# Fitting a helical minibinder to SsrA-binding protein

The site considered here, on bacterial SsrA-binding protein, poses a mixed chemical problem. Nonpolar side chains and exposed backbone lie among flexible, positively charged lysines and arginines. A binder has to cover the greasy parts while offering partners to the polar groups it takes away from water.

The target sequence: MSAEISVNRKALRDYHILERFEAGLELKGTEVKSIRLGLANINNAFARVENGQAYVYDIDIQPYVRASFEQHESKRIRRLLLHKQEIDRLFGQTQIKGHTLVALRLYWKDARVKIEIAVGKGKEAGDKRQDLKAKATKRETDREVARFNKKHA

The starting binder, 64 residues long: MEELKKLLEEAIKIEDNLDDIITDFWKNSLKYEGDEEYDEDWKRADKQSMVITPIVPILEKLLQ

Here is the predicted structure of the unmutated complex.
């Protein structure tokens, strides 16, 4: 049962993919049902490494409407299941200027949901335009990471 | 009528229990990667979930 669930075509278009990692994803049972029903979308998903753990943001797994009373939040932050060595490597990659972590694909592998995390570098469209865009994105990202760390510390 | 209501209640309870079992499985999936006995337990719960999940709306429609 090897099948794609969702593909982040925006990331594949916008980034040079430098390195890929296959990760597990910590899911709730209600989320697995939603994935089987085609209610998962990874188009805006990205990853962060914080406090020795890796997390993915903005995977949209819509609630299964008729699930039991316990429903999941559609875009909750989810833990990536990676070995420590892989987490350390991802952390090191985030320290390199211009590198970012994006989620490329969500898929089934041997009855398990897997997510492909990539180290990407934004594709150049023009020197001035690319430089201005990269600076703005980095600034916004750094502020969001700082807020997240403060909230979760 | 009464029996259909009881069947629906039991189906929902089973669905909820299976959702919890599956949630617990995924928390430990990296630790037990490659463990055939662990995978068989998950596959069994998953098969049961795929059976019970569509039954609930059928029972709800019959009770309308």
């Amino acid at each position: 049962m090897s099948a794609e669930i969702s593909v982040n075509r925006k990331a594949l278009r916008d980034y040079h993919i430098l390195e890929r990692f296959e990760a597990g994803l910590e899911l709730k049972g209600t989320e697995v049902k939603s994935i089987r029903l085609g209610l998962a979308n990874i188009n805006n998903a990205f990853a962060r490494v914080e406090n020795g753990q890796a997390y993915v943001y903005d995977i949209d797994i819509q609630p299964y409407v008729r699930a039991s009373f316990e429903q999941h939040e559609s875009k909750r932050i989810r833990r990536l299941l990676l070995h420590k060595q892989e987490i350390d490597r991802l952390f090191g990659q985030t320290q390199i200027k211009g590198h970012t972590l994006v989620a490329l694909r969500l898929y089934w592998k041997d009855a398990r949901v897997k997510i492909e995390i990539a180290v990407g570098k934004g594709k150049e469209a023009g020197d001035k335009r690319q430089d201005l865009k990269a600076k703005a994105t980095k600034r916004e990202t750094d502020r969001e990471v700082a807020r997240f760390n403060k909230k979760h510390a | 009528m009464e029996e259909l209501k009881k069947l629906l209640e039991e189906a929902i309870k089973i669905e909820d229990n299976l959702d919890d079992i599956i949630t617990d499985f995924w928390k430990n999936s990296l630790k037990y990667e490659g463990d055939e006995e662990y995978d068989e337990d998950w596959k069994r719960a998953d098969k049961q979930s795929m059976v019970i999940t569509p039954i609930v709306p059928i029972l709800e429609k019959l009770l309308q």

All structures and binding effects described here are computed predictions, with no experimental measurement behind them.

In the starting model, the binder's first helix lays Ile22, Trp26 and Leu30 against a surface that includes target Leu27, Val32 and Leu81. Acidic binder residues form salt bridges nearby: Glu15 and Asp19 with target Lys33, Asp39 with target Arg112, and Asp46 with target Arg36. Each variant is built on and compared with the parent sequence, meaning the best design so far.

## 1. Positions 19 and 25

With glycine in place of Asp19 and glutamine in place of Phe25, the binder is predicted to bind worse. In the parent's first helix, Asp19 touches target Thr30 and pairs with Lys33, while Phe25 has no lasting target contact. The variant cannot be placed reliably. Glycine removes a charge and tends to destabilize helices, but the glutamine may also contribute.

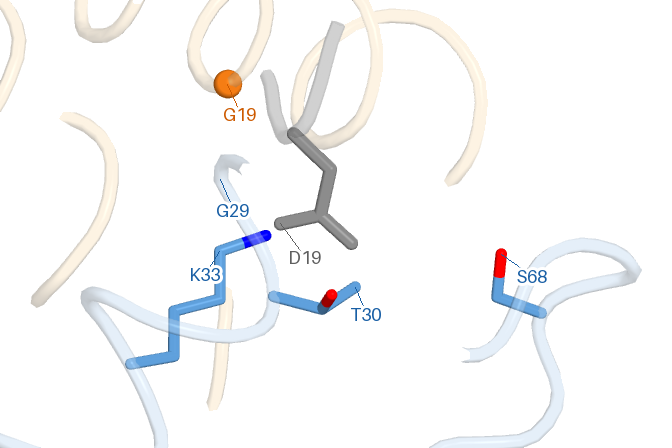
Glycine in place of Asp19 near target Thr30 and Lys33, with the old side chain gray, the new residue orange and target residues blue. Throughout, dashed lines are the polar contacts of just the one model drawn; only those that persist from model to model count as bonds in the text.

## 2. Positions 19, 27 and 30

Glycine in place of Asp19, arginine in place of Lys27 and glutamate in place of Leu30 give a predicted loss. How this variant sits is uncertain. In the parent, Lys27 meets target Glu26, and Leu30 covers target Leu81, Leu82 and His83. A carboxylate probably suits that largely nonpolar patch poorly, though its effect is not isolated.

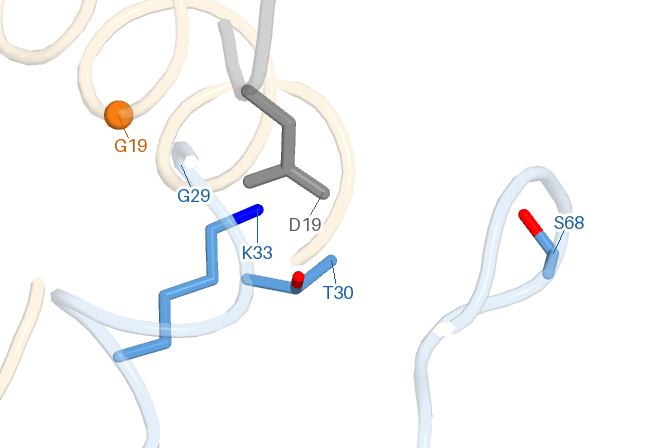
Glycine in place of Asp19, with target Gly29, Thr30, Lys33 and Ser68.

## 3. Position 38

Histidine in place of Tyr38 leaves predicted binding about the same. This second-helix tyrosine only grazes target Arg112, and histidine finds no steady partner. Despite some contact shifts elsewhere, the position appears peripheral, and the parent keeps tyrosine.

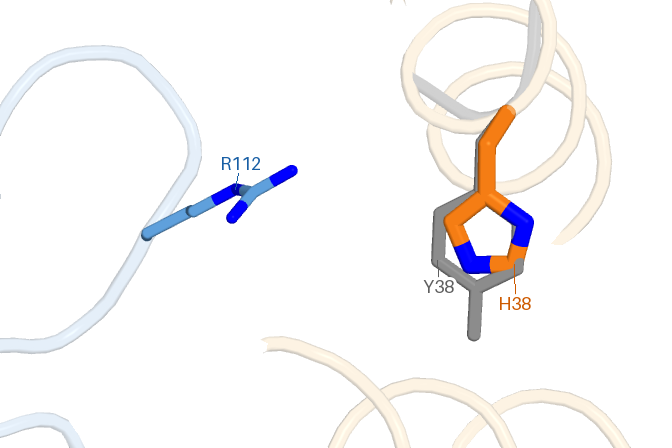
Histidine in place of Tyr38, near target Arg112.

## 4. Positions 20, 26 and 27

A variant with tyrosine in place of Asp20, methionine in place of Trp26 and tyrosine in place of Lys27 scores level with the parent and is not kept. Binder Trp26 reaches target Leu27, Val32, Arg112 and Val113, whereas methionine retains only Leu27. Tyr27 still meets target Glu26, and Tyr20 removes a negative charge from beside target Glu70. Relief of that repulsion may offset the lost packing.

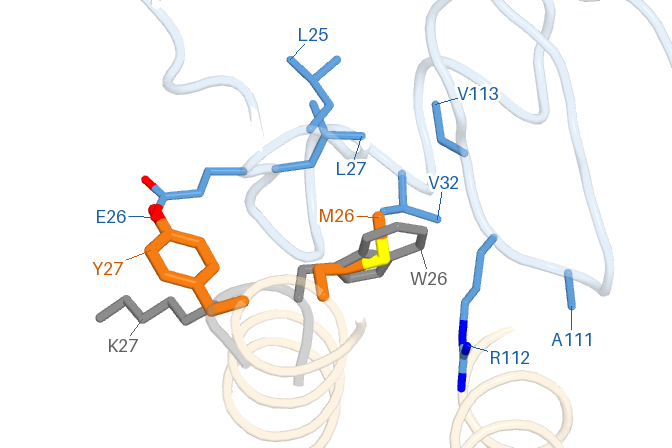
Methionine in place of Trp26 and tyrosine in place of Lys27, with target Glu26, Leu27, Val32 and Arg112.

## 5. Position 43

Tryptophan in place of Lys43 is predicted to diminish binding. The lysine, on the second helix, rests against target Ala111. A rigid, bulky ring may not fit where a flexible chain does, but there is no dependable model of the variant complex to show this.

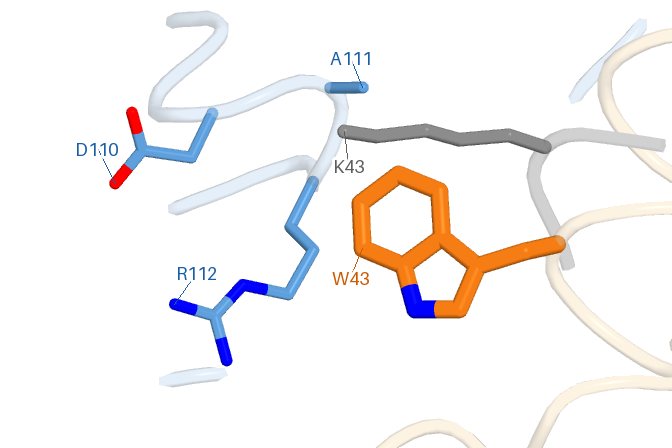
Tryptophan in place of Lys43, beside target Asp110, Ala111 and Arg112.

## 6. Positions 33 and 39

With aspartate in place of Glu33 and glutamine in place of Asp39, the modelled interaction gets weaker. Glu33, in the binder's loop, forms a salt bridge with target Lys114, as Asp39 does with target Arg112. Shortening one acid and neutralizing the other could disrupt these pairings, although the new geometry is unresolved.

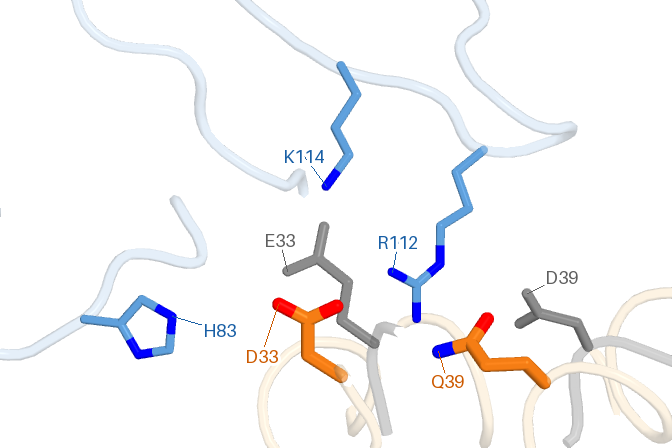
Aspartate in place of Glu33 and glutamine in place of Asp39, with target His83, Arg112 and Lys114.

## 7. Positions 33 and 57

Combining tryptophan in place of Glu33 with leucine in place of Pro57 brings a predicted loss. Tryptophan cannot reproduce the salt bridge to target Lys114, and the second-helix proline has no steady target contact to lose. Without a trustworthy bound arrangement, the cause remains open.

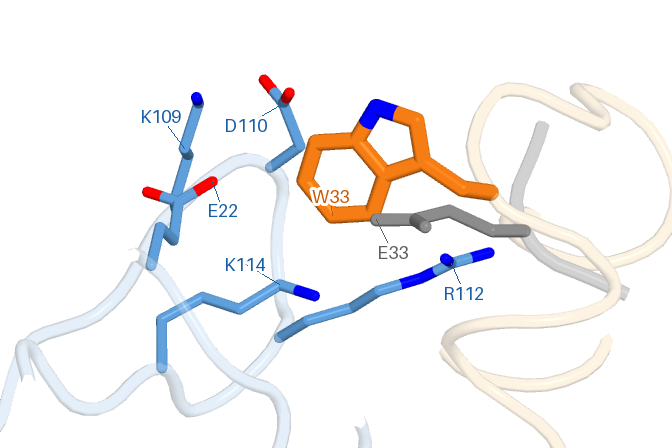
Tryptophan in place of Glu33, with target Lys109, Arg112 and Lys114.

## 8. Positions 16, 25 and 43

This variant carries asparagine in place of Asp16, glutamate in place of Phe25 and aspartate in place of Lys43, and it scores below the parent. Originally, Asp16 touches target Ser68 and Lys43 touches target Ala111; the new contacts cannot be assigned. An acid at 43 might repel target Asp110, or losing phenylalanine might loosen the binder's fold.

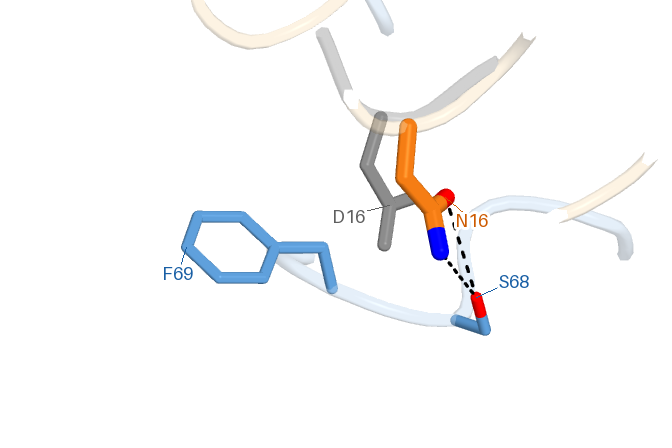
Asparagine in place of Asp16, near target Ser68 and Phe69.

## 9. Position 46

Glutamine in place of Asp46 is predicted to boost binding. On the second helix, aspartate forms a salt bridge with target Arg36. Glutamine hydrogen-bonds to that arginine and also to the backbone of target Ala111. Its longer reach and ability to donate as well as accept hydrogen bonds plausibly explain the gain, even though the binder's Glu33 loses its salt bridge. This variant becomes the parent sequence.

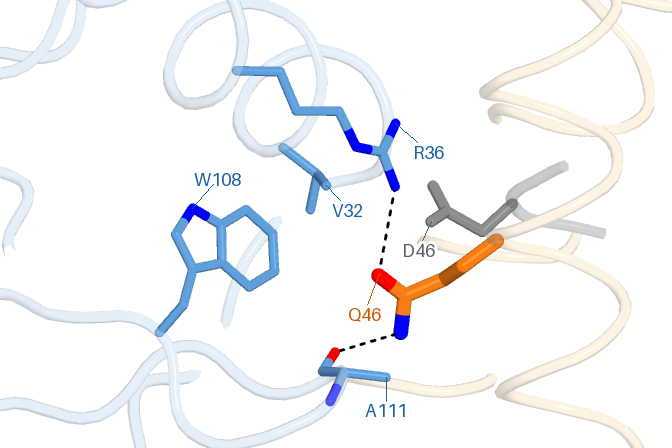
Glutamine in place of Asp46, with target Val32, Arg36, Trp108 and Ala111.

## 10. Positions 26, 29 and 42

Tyrosine in place of Trp26, alanine in place of Ser29 and glutamine in place of Trp42 produce a large predicted gain. Tyrosine gives up target Leu25 but keeps Leu27, Val32, Arg112 and Val113, adding a hydrogen bond to the Val113 backbone. Binder Ala29 only brushes the target, and Gln42 lies against target Arg112 as tryptophan did.

A ring that both packs and satisfies a backbone group is an attractive explanation, but alanine's preference for helices or the reduced bulk at 42 could matter too. All three mutations are carried forward.

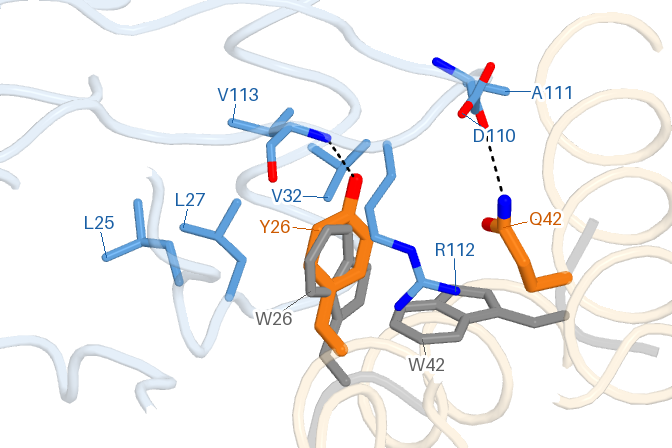
Tyrosine in place of Trp26 and glutamine in place of Trp42, with target Leu27, Val32, Arg112 and Val113.

## 11. Positions 10 and 16

With isoleucine in place of Glu10 and glutamate in place of Asp16, the modelled interaction gets stronger. In this parent, neither first-helix residue holds a steady target contact. Isoleucine adds none, but the longer glutamate reaches target Phe69, making it the likelier contributor. Meanwhile, binder Gln42 shifts from packing to hydrogen bonding with target Arg112. Both mutations join the parent sequence.

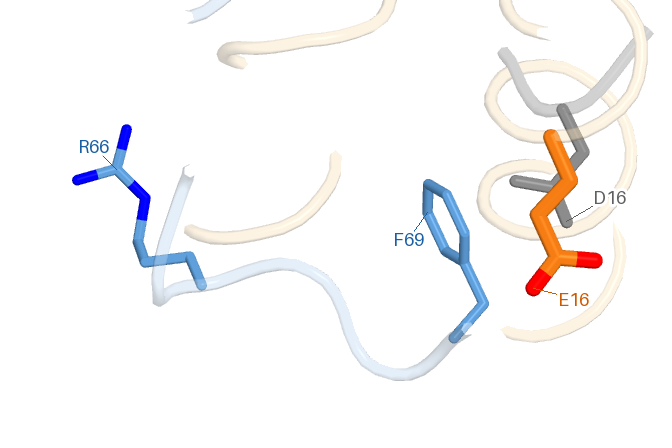
Glutamate in place of Asp16, near target Arg66 and Phe69.

## 12. Positions 27, 29 and 39

A variant with alanine in place of Lys27, leucine in place of Ala29 and isoleucine in place of Asp39 is predicted to bind far worse. Ala27 still touches target Glu26, but position 29 switches from target Arg112 to Leu81, and Ile39 cannot maintain the salt bridge to Arg112. Binder Tyr26 also loses that arginine, although Phe25 picks it up. Disturbing the arginine's partners is a plausible cause.

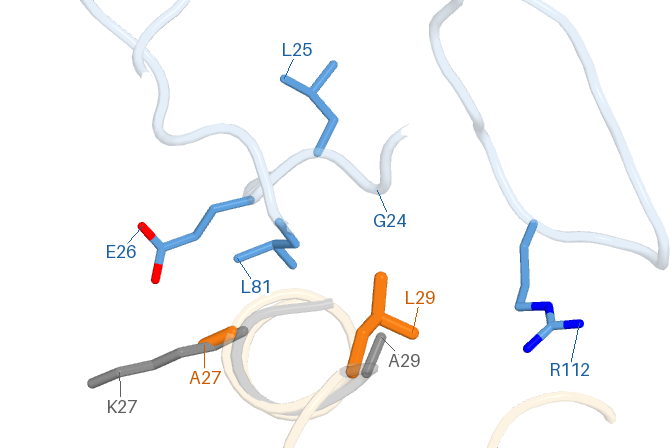
Leucine in place of Ala29 and alanine in place of Lys27, with target Glu26, Leu81 and Arg112.

## 13. Positions 57 and 58

Methionine in place of Pro57 and lysine in place of Ile58 make no appreciable difference to predicted binding. A glancing contact from position 57 moves from target Arg66 to Tyr64, while position 58 stays out of the interface. Neither mutation is kept.

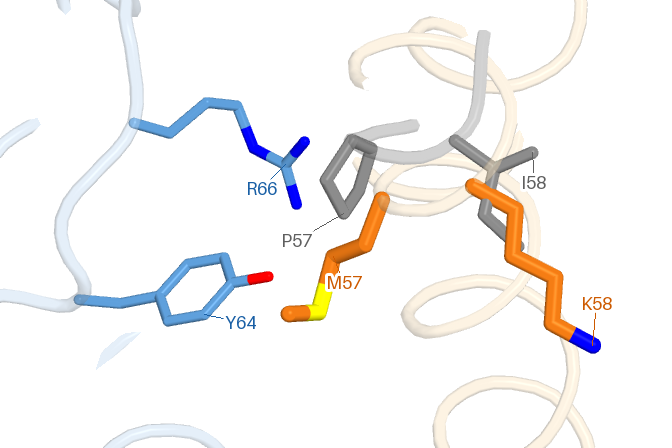
Methionine in place of Pro57 and lysine in place of Ile58, with target Tyr64 and Arg66.

## 14. Position 57

On its own, methionine in place of Pro57 scores about even with the parent, which is retained. Proline skims target Arg66, whereas methionine settles against target Tyr64. Binder Glu60 gains a salt bridge to Arg66, while Leu30 loses target Leu82. Extra contacts at the edge need not improve the whole.

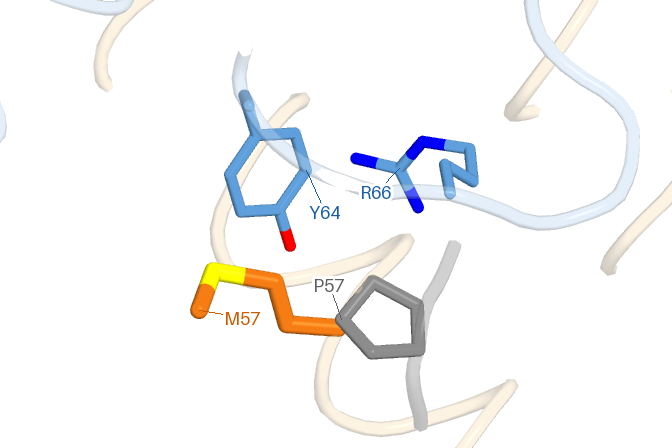
Methionine in place of Pro57, beside target Tyr64 and Arg66.

## 15. Positions 50 and 51

With lysine in place of Met50 and isoleucine in place of Val51, predicted binding is essentially unchanged. On the second helix, lysine lies along target Arg36 as methionine does, suggesting that a long flexible chain suffices despite the like charge. Neither residue at 51 engages the target. The parent stands.

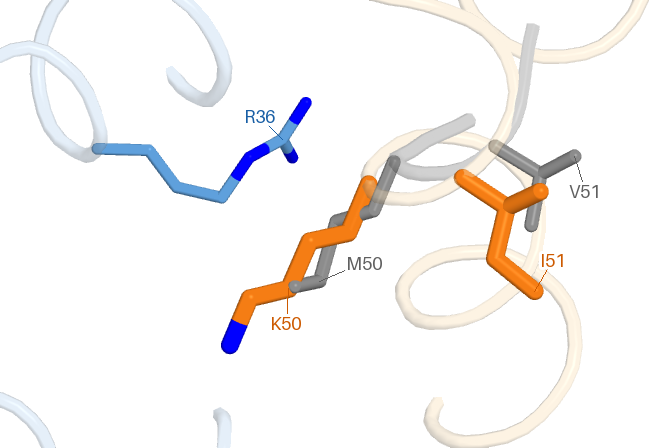
Lysine in place of Met50 and isoleucine in place of Val51, with target Arg36.

## 16. Positions 41 and 57

Asparagine in place of Asp41, together with methionine in place of Pro57, is predicted to diminish binding. Methionine now meets target Leu37 and Tyr64, and neither residue at 41 holds a target contact. Binder Gln42 loses its hydrogen bond to target Arg112, but other contacts appear, so the interface offers no clear explanation. Because methionine alone is neutral, suspicion falls on Asn41 or the combination.

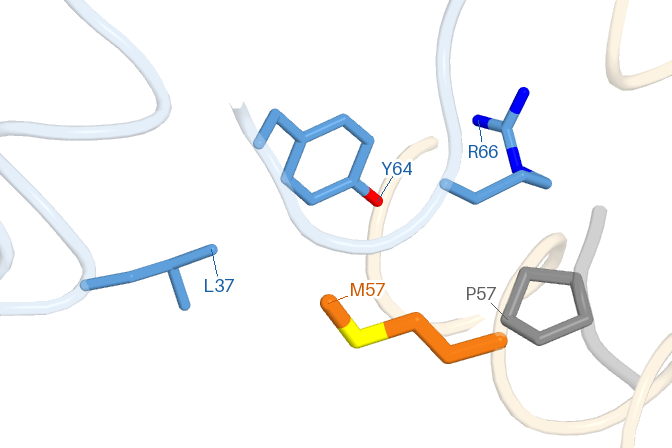
Methionine in place of Pro57, with target Leu37, Tyr64 and Arg66.

## What the predictions favor

Variant 11 is the best design overall and is predicted to bind far better than the start. Its changed residues are Ile10, Glu16, Tyr26, Ala29, Gln42 and Gln46.

Its sequence: MEELKKLLEIAIKIEENLDDIITDFYKNALKYEGDEEYDEDQKRAQKQSMVITPIVPILEKLLQ

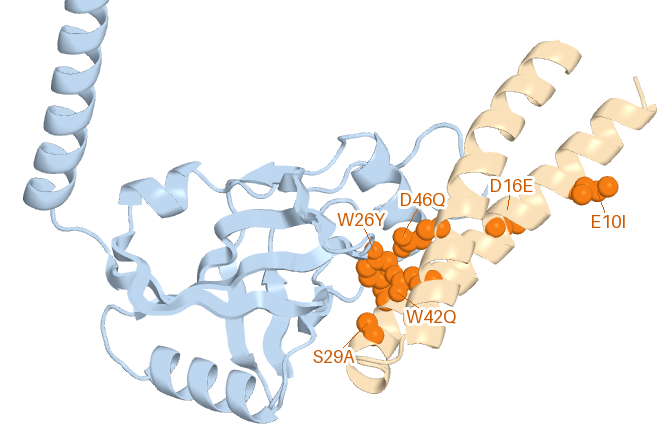
The final complex, with the target pale blue, the binder pale orange and side chains that differ from the start shown as orange spheres.

The predictions favor a binder that covers the target's nonpolar surface with Ile22, Leu30 and a ring at 26, while Thr23, Tyr26 and Gln46 hydrogen-bond to the backbone of target Gly29, Val113 and Ala111, respectively. Of the favorable mutations, only the long neutral amide at 46 is tested alone.

Around this center, the best model uses acids at binder positions 15 and 19 for target Lys33, and a long glutamate at 16 for target Phe69. It surrounds target Arg112 with an acid at 39, an amide at 42 and a small side chain at 29. Binder positions 38, 50, 51 and 58 appear tolerant, as does 57 toward methionine.

The predictions argue against tryptophan at 43. Less directly, because these changes come with others, they also disfavor glycine at 19, added bulk at 29, a charge at 30, and removal of the acid at 39.